Designing a minibinder for a PepSY-like domain

The target is a beta-lactamase-inhibitor-like PepSY-like domain-containing protein from Bacteroidota, possibly represented here by a single domain. Its binding site lies mostly on beta strands, where aromatic and aliphatic side chains sit among polar and charged ones.

Target sequence: MKKIMLLLGVFAVSFGTVNANPGSEEVDARVLGAFKKEFATAKDITWTLAPNYYQASFVYNEQHITAYYNTVGELLGLARFVSPVDLPLALQADLKKNYQSYWISNLFEAATSEGTTYYITIEDADQSVVLKSDNARDWDQYKKVKKS

The starting binder has 74 residues and meets this site with three helices and a loop.

Starting sequence: QREREEVIYRLYQALWFVAISFPSESRKEIAEKFIDEIFRIKREFRSGSISAEEALKLIDELNEEIYKVAFKSQ

Co-folded model of the target and the binder:
Amino acid sequence: MKKIMLLLGVFAVSFGTVNANPGSEEVDARVLGAFKKEFATAKDITWTLAPNYYQASFVYNEQHITAYYNTVGELLGLARFVSPVDLPLALQADLKKNYQSYWISNLFEAATSEGTTYYITIEDADQSVVLKSDNARDWDQYKKVKKS
Amino acid sequence: QREREEVIYRLYQALWFVAISFPSESRKEIAEKFIDEIFRIKREFRSGSISAEEALKLIDELNEEIYKVAFKSQ
Repeated sequence: MKKIMLLLGVFAVSFGTVNANPGSEEVDARVLGAFKKEFATAKDITWTLAPNYYQASFVYNEQHITAYYNTVGELLGLARFVSPVDLPLALQADLKKNYQSYWISNLFEAATSEGTTYYITIEDADQSVVLKSDNARDWDQYKKVKKS
Repeated sequence: QREREEVIYRLYQALWFVAISFPSESRKEIAEKFIDEIFRIKREFRSGSISAEEALKLIDELNEEIYKVAFKSQ
């Protein structure tokens, strides 16, 4: 019997077994406290520990969110996966008008103290193009990277 | 296949971290260098030039450098 593989940016998830918060036992109490205060109803929480910061990936209000904290519990920012159909309509139209020959490989919203920004990576056989939008109306070319 | 999916997911997360770490236009050139490195790691991994273990190590090192450049000068 073939195991069902999860394809879209998902790794093995603990389905309500022993530890719903993998990695949390090594997380500073100030970071855990800040996280719990903001995201009390979060599910499927996975912590990634780095020497200088903490990262939590989780589901909140049916959205996949990643939160970044410094070691003293200050939120550095949030990123969330965005489905193309959930983009502001102007951004969907701009993609169709200016980038219709590309496929989408990554789409997210980043939120910091400076505001929110959409980022999309589109590709063809020869290149990857990162576009960004601060205004939710049009895409600006942010970075183009050749594949060869 | 789990290794391949994990590497790709971690590359997406690195791009998210660049976006979080360098939100202002004044720091775009710094962000672009990290984006170049992310795509270089992706290209080398997909071509088989580096293993999944090597790719994950490079991603960890990249994320540490992102943090140092973005936040540690305080």

Every structure here is a model, and every binding outcome is a prediction drawn from those models rather than a measurement. All mutations are in the binder. Each design is made from the running best, initially the starting binder, and compared with it.

1. What happens with L to Q at position 15 and F to L at position 17, both in helix 1? Computed binding goes up. Q15 keeps leucine's contact with target F108 and adds a hydrogen bond to target N106, while L17 touches target Y53 and Y68 as phenylalanine does. An amide plausibly suits this partly polar spot, though the two mutations share the credit. Both carry forward in the new running best.

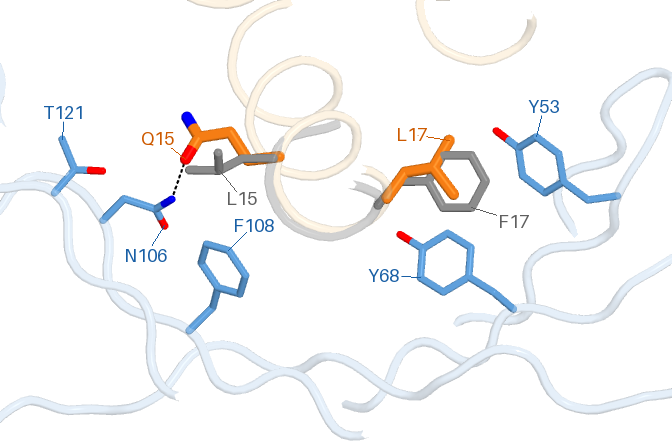
Mutations at binder positions 15 (L to Q) and 17 (F to L), with old side chains gray, new ones orange, and target Y53, Y68, N106 and F108 blue. These views use one predicted model apiece and draw its polar contacts as dashes; the discussion ignores those that don't recur across predictions.

2. How does the binder fare with Q to V at position 13 in helix 1 and I to W at position 35 in helix 2? It ranks about the same. Position 13 only grazes the target either way. W35 trades isoleucine's contact with target K143 for F108, Y119, V130 and Y142, but the wider reach brings no net gain. Neither mutation is kept.

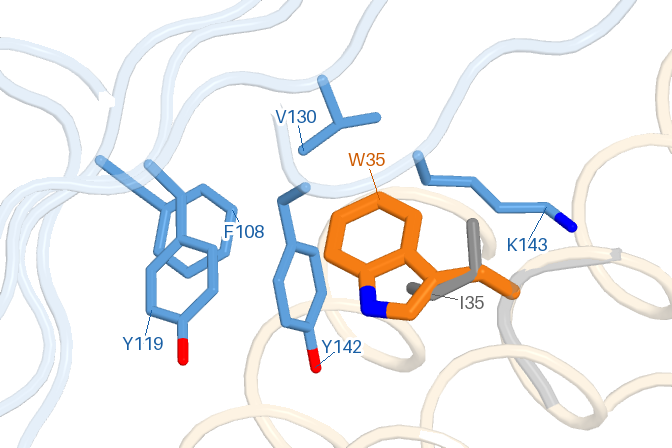
I to W at position 35, beside target F108, Y119, V130, Y142 and K143.

3. What about I to L at position 20 in helix 1, with E to D at position 64 in helix 3? Computed binding holds steady, so the running best stays. L20 retains target Y68, G77, L78 and T112 and exchanges L76 for A110, suggesting that either isomer fits this largely nonpolar patch. The shorter D64 gives up target P51 but hydrogen-bonds to N52.

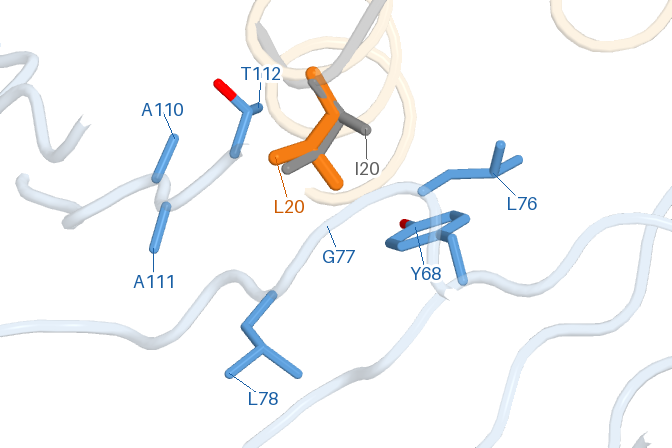
I to L at position 20, with target Y68, L76, G77, L78, A110 and T112.

4. What follows from W to Q at position 16 in helix 1 and S to N at position 24 in the following loop? The pair is predicted to boost binding. Q16 loses tryptophan's contact with target T66 but keeps A79, F81 and F108. Nearby, binder Q15 gains a hydrogen bond to target T121, and binder Y12 settles against target S105. Position 24 hardly reaches target E114 before or after. A slimmer residue 16 may let the helix seat better, though its effect is not isolated. This becomes the running best.

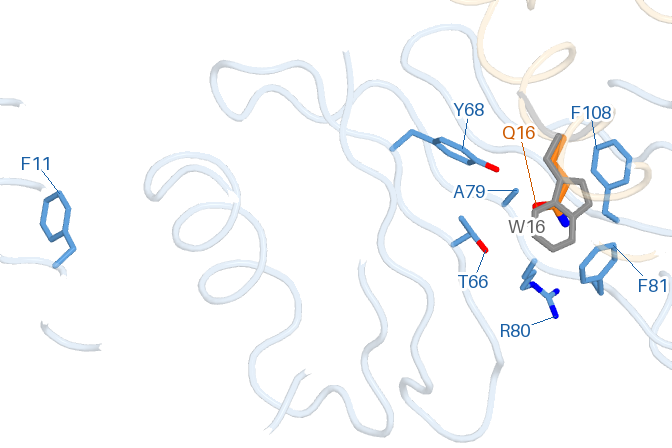
W to Q at position 16, near target T66, A79, F81 and F108.

5. How do Y to W at position 12 in helix 1 and F to K at position 39 in helix 2 compare? The calculation disfavors them, and they are dropped. W12 keeps the hydrogen bond to the backbone of target S105 but packs less against that residue. F39 lies across target T121, S128, V130 and V145; lysine only touches V145 and hydrogen-bonds to S128. Replacing a ring with a charge beside these valines is a plausible cost.

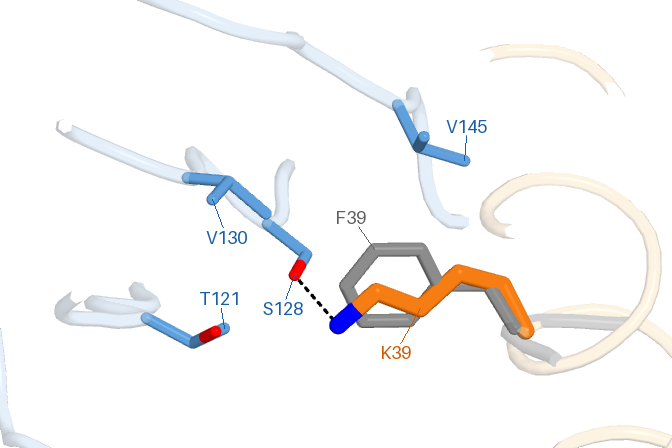
F to K at position 39, facing target T121, S128, V130 and V145.

6. What is the effect of I to T at position 20 with E to A at position 64? Computed binding goes down. The smaller, more polar T20 loses target L76 and L78. A64 cannot make glutamate's hydrogen bond to target N52 and also leaves P51. Either loss could matter, and the running best is unchanged.

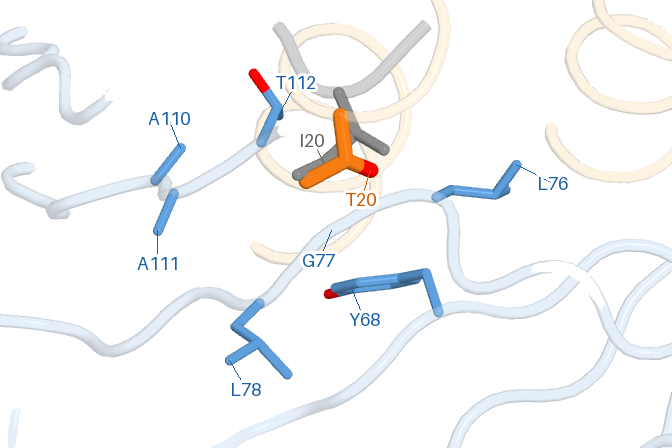
I to T at position 20, alongside target Y68, L76, G77, L78 and T112.

7. Where do L to F at position 17 and E to D at position 32, in helix 2, leave the binder? It ranks level with the running best, which stays. F17 adds target Y53 to leucine's contact with Y68, and D32 rests on target K143 as glutamate does. Since restoring the ring shows no net cost, the gain in design 1 more likely comes from Q15.

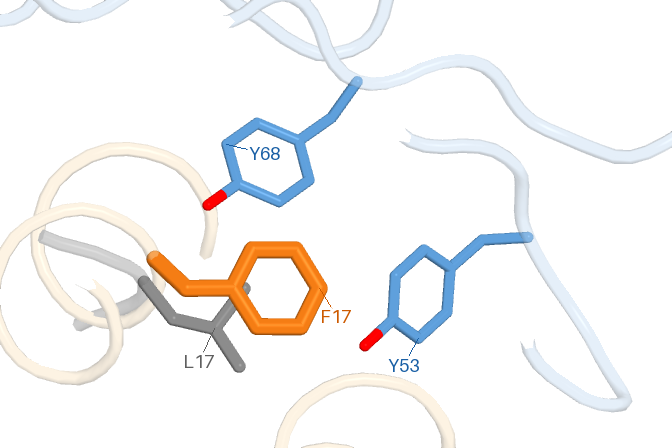
L to F at position 17, next to target Y53 and Y68.

8. What comes of I to L at position 35 and K to H at position 72, in the tail after helix 3? The calculation has no real preference, and neither is adopted. Leucine matches isoleucine's contacts with target Y142 and K143. H72 loses lysine's packing and hydrogen bond with target N52, which suggests that this peripheral link contributes little.

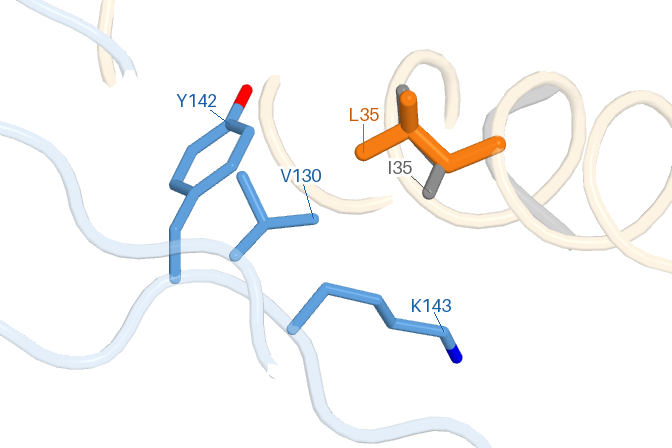
I to L at position 35, near target V130, Y142 and K143.

9. How does the calculation treat Q to N at position 13 with E to L at position 32? Computed binding is essentially unchanged, as is the running best. The shorter N13 loses the hydrogen bond to target Q55, and binder Q15 loses its bond to target T121. L32 keeps target K143 and adds Y142. Either these bonds are dispensable or the extra packing offsets them.

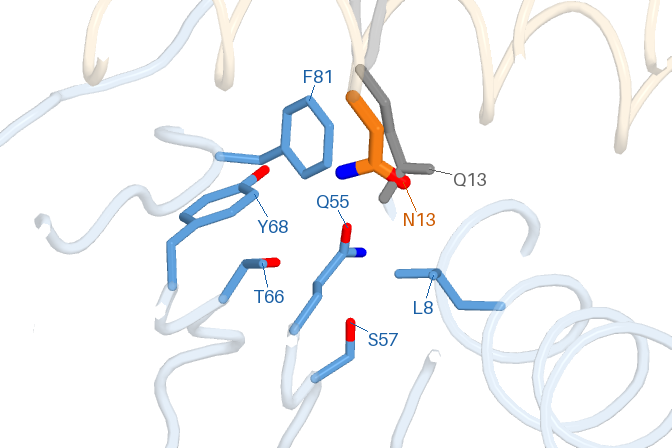
Q to N at position 13, with target Q55, S57, T66 and Y68.

10. What happens with Y to L at position 12 and K to S at position 72? The design ranks about equally and is not kept. L12 still packs against target F81 and N106, although tyrosine's hydrogen bond to the target S105 backbone is gone. S72 loses hold of target N52. Nonpolar packing may be enough at position 12.

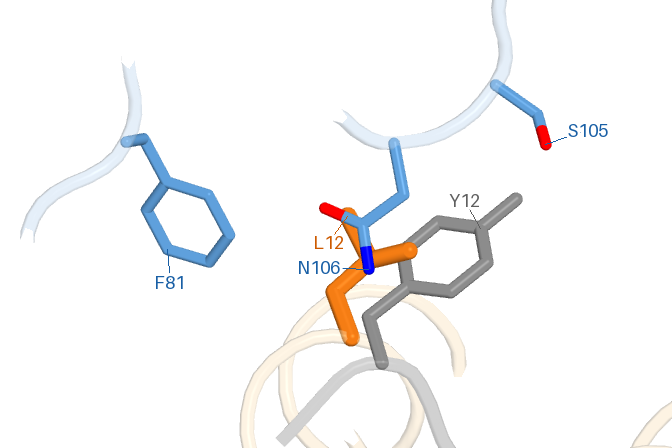
Y to L at position 12, beside target F81, S105 and N106.

11. What about Q to K at position 16 with E to Q at position 32? Predicted binding neither rises nor falls appreciably, so the running best stands. K16 keeps target A79 and F108, presumably through its long carbon chain, but loses F81, as do binder Y9 and Y12. Q32 shifts from target K143 to Y142 and hydrogen-bonds to its backbone. Gains and losses may cancel.

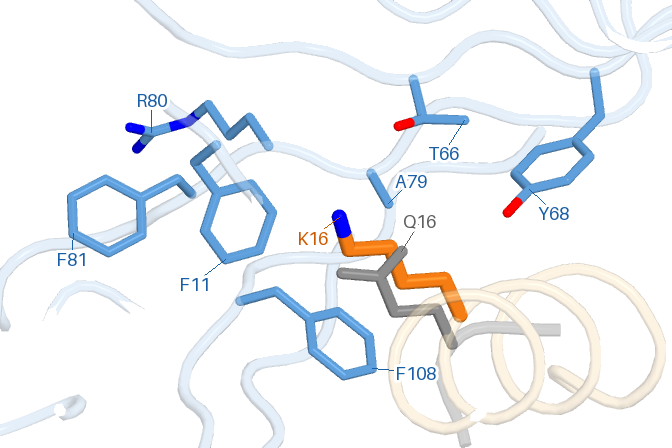
Q to K at position 16, near target A79, F81 and F108.

12. How do Q to W at position 16 and I to M at position 20 fare? They are predicted to diminish binding and are discarded. W16 regains target T66, but binder Y12 packs less on target S105 and binder Q15 loses its bond to target T121, reversing the gains seen in design 4. Unbranched M20 picks up target A79 while leaving L76 and T112. Both side chains may fit less well.

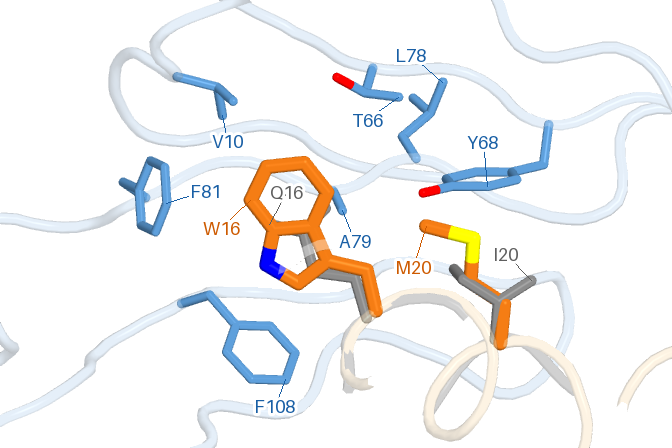
Q to W at position 16 and I to M at position 20, with target T66, Y68, L78, A79, F81 and F108.

13. What follows from E to S at position 32 and K to I at position 42, both in helix 2? Computed binding stays much the same, and neither carries forward. S32 replaces packing on target K143 with a hydrogen bond. I42 loses lysine's salt bridge to target E123 and finds no lasting partner. That charge pair may be worth little because water competes for it.

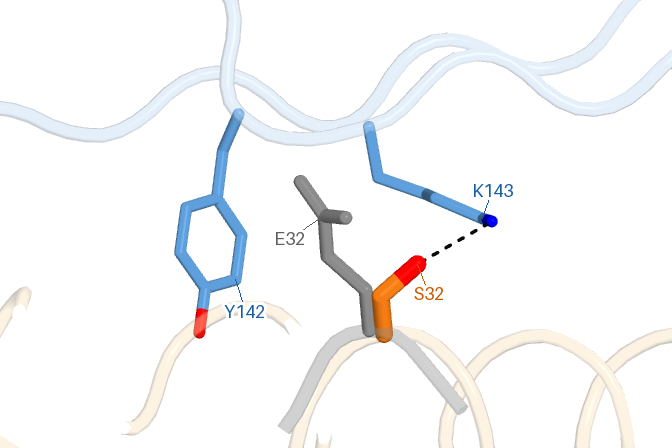
E to S at position 32, beside target Y142 and K143.

14. What is the result of F to W at position 39 with K to P at position 42? This design ranks worse, leaving the running best in place. The larger W39 loses target T121 and reaches K143, which binder I35 no longer touches. P42 removes the salt bridge to target E123, but design 13 tolerates that loss. Likelier causes are proline distorting the helix, tryptophan crowding its neighbors, or both.

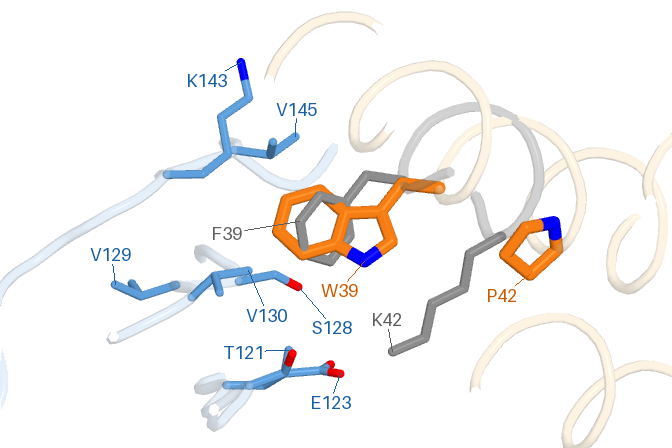
F to W at position 39 and K to P at position 42, with target T121, E123, S128, V130, K143 and V145.

15. How does the binder respond to Y to F at position 67 in helix 3 and K to L at position 72? The calculation rates it about even, and the running best stays. Both residues lose hydrogen bonds to target N52 while still touching it, and F67 also retains target Y53 and L76. The ring at position 67 seems to matter more than its hydroxyl.

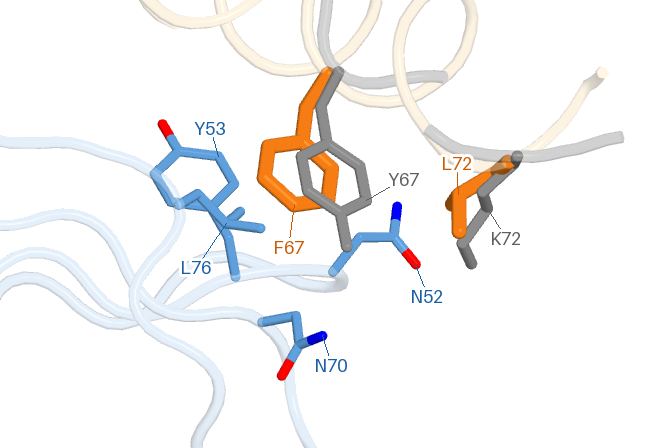
Y to F at position 67 and K to L at position 72, near target N52, Y53 and L76.

16. What comes of Q to N at position 16 and I to V at position 20? Computed binding goes down, and both are dropped. N16 touches the same target residues as glutamine, so its contacts explain little. V20, one carbon smaller than isoleucine, loses target L78 and T112. As with threonine, the side chain may be too short to fill the patch.

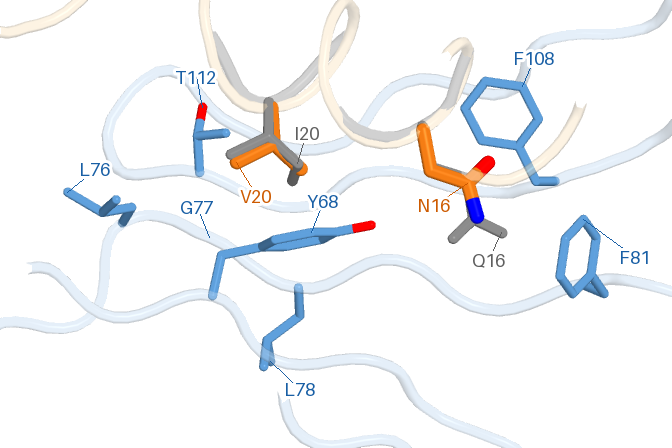
Q to N at position 16 and I to V at position 20, with target Y68, L76, L78, F81, F108 and T112.

17. What happens with Y to L at position 12 and Q to W at position 16? The combination is disfavored by the calculation and is not kept. L12 loses target S105, as it does without net penalty in design 10. That points toward W16, despite its added contact with target T66. Why its bulk would hurt is unclear from these contacts.

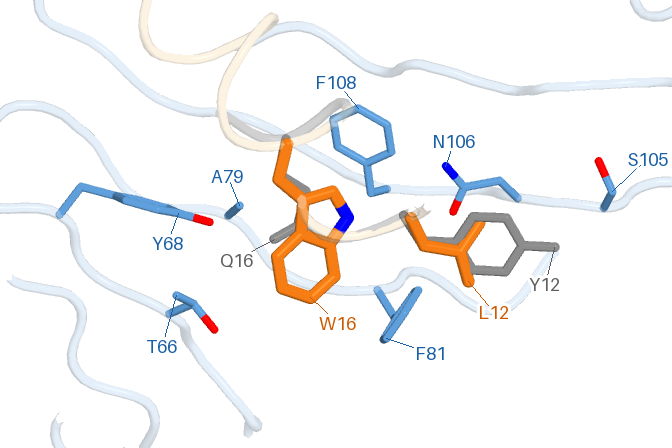
Y to L at position 12 and Q to W at position 16, beside target T66, A79, F81, S105, N106 and F108.

The overall best is design 4, which ranks better than the start and has a confidently predicted interface. It carries L to Q at position 15, W to Q at position 16, F to L at position 17 and S to N at position 24.

Final sequence: QREREEVIYRLYQAQQLVAISFPNESRKEIAEKFIDEIFRIKREFRSGSISAEEALKLIDELNEEIYKVAFKSQ

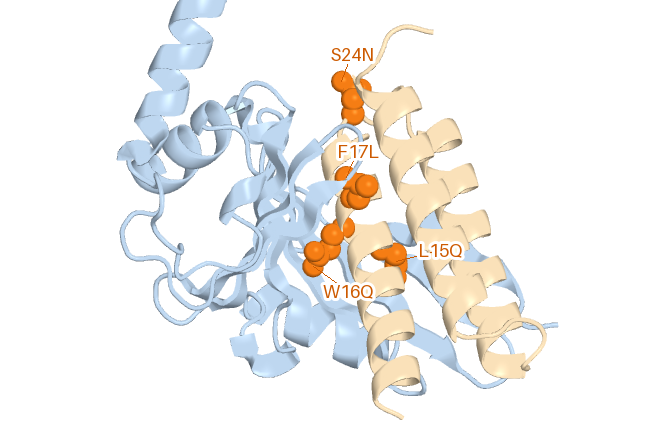
The final complex, with the target pale blue, the binder pale orange and side chains that differ from the start as orange spheres.

Because mutations come in pairs, the preferences at single positions are inferences. In helix 1, the predictions favor glutamine at position 15, within hydrogen-bonding reach of target N106 and T121, and a long, slender residue such as glutamine or lysine at position 16, against target A79 and F108. Position 20 suits isoleucine or leucine over the patch around target Y68 and L78. Positions 12 and 17 accept leucine in place of their rings.

In helix 2, the predictions favor keeping phenylalanine at position 39 against target V130 and V145, with a nonpolar residue at position 35. In helix 3, they are consistent with an aromatic ring at position 67 by target Y53 and L76, and an acid at position 64 beside target N52. Positions 13, 32 and 72 tolerate varied side chains.

The changes to avoid are those found in designs with lower computed binding, chiefly tryptophan at position 16, valine, threonine or methionine at 20, lysine or tryptophan at 39, and proline at 42 within helix 2.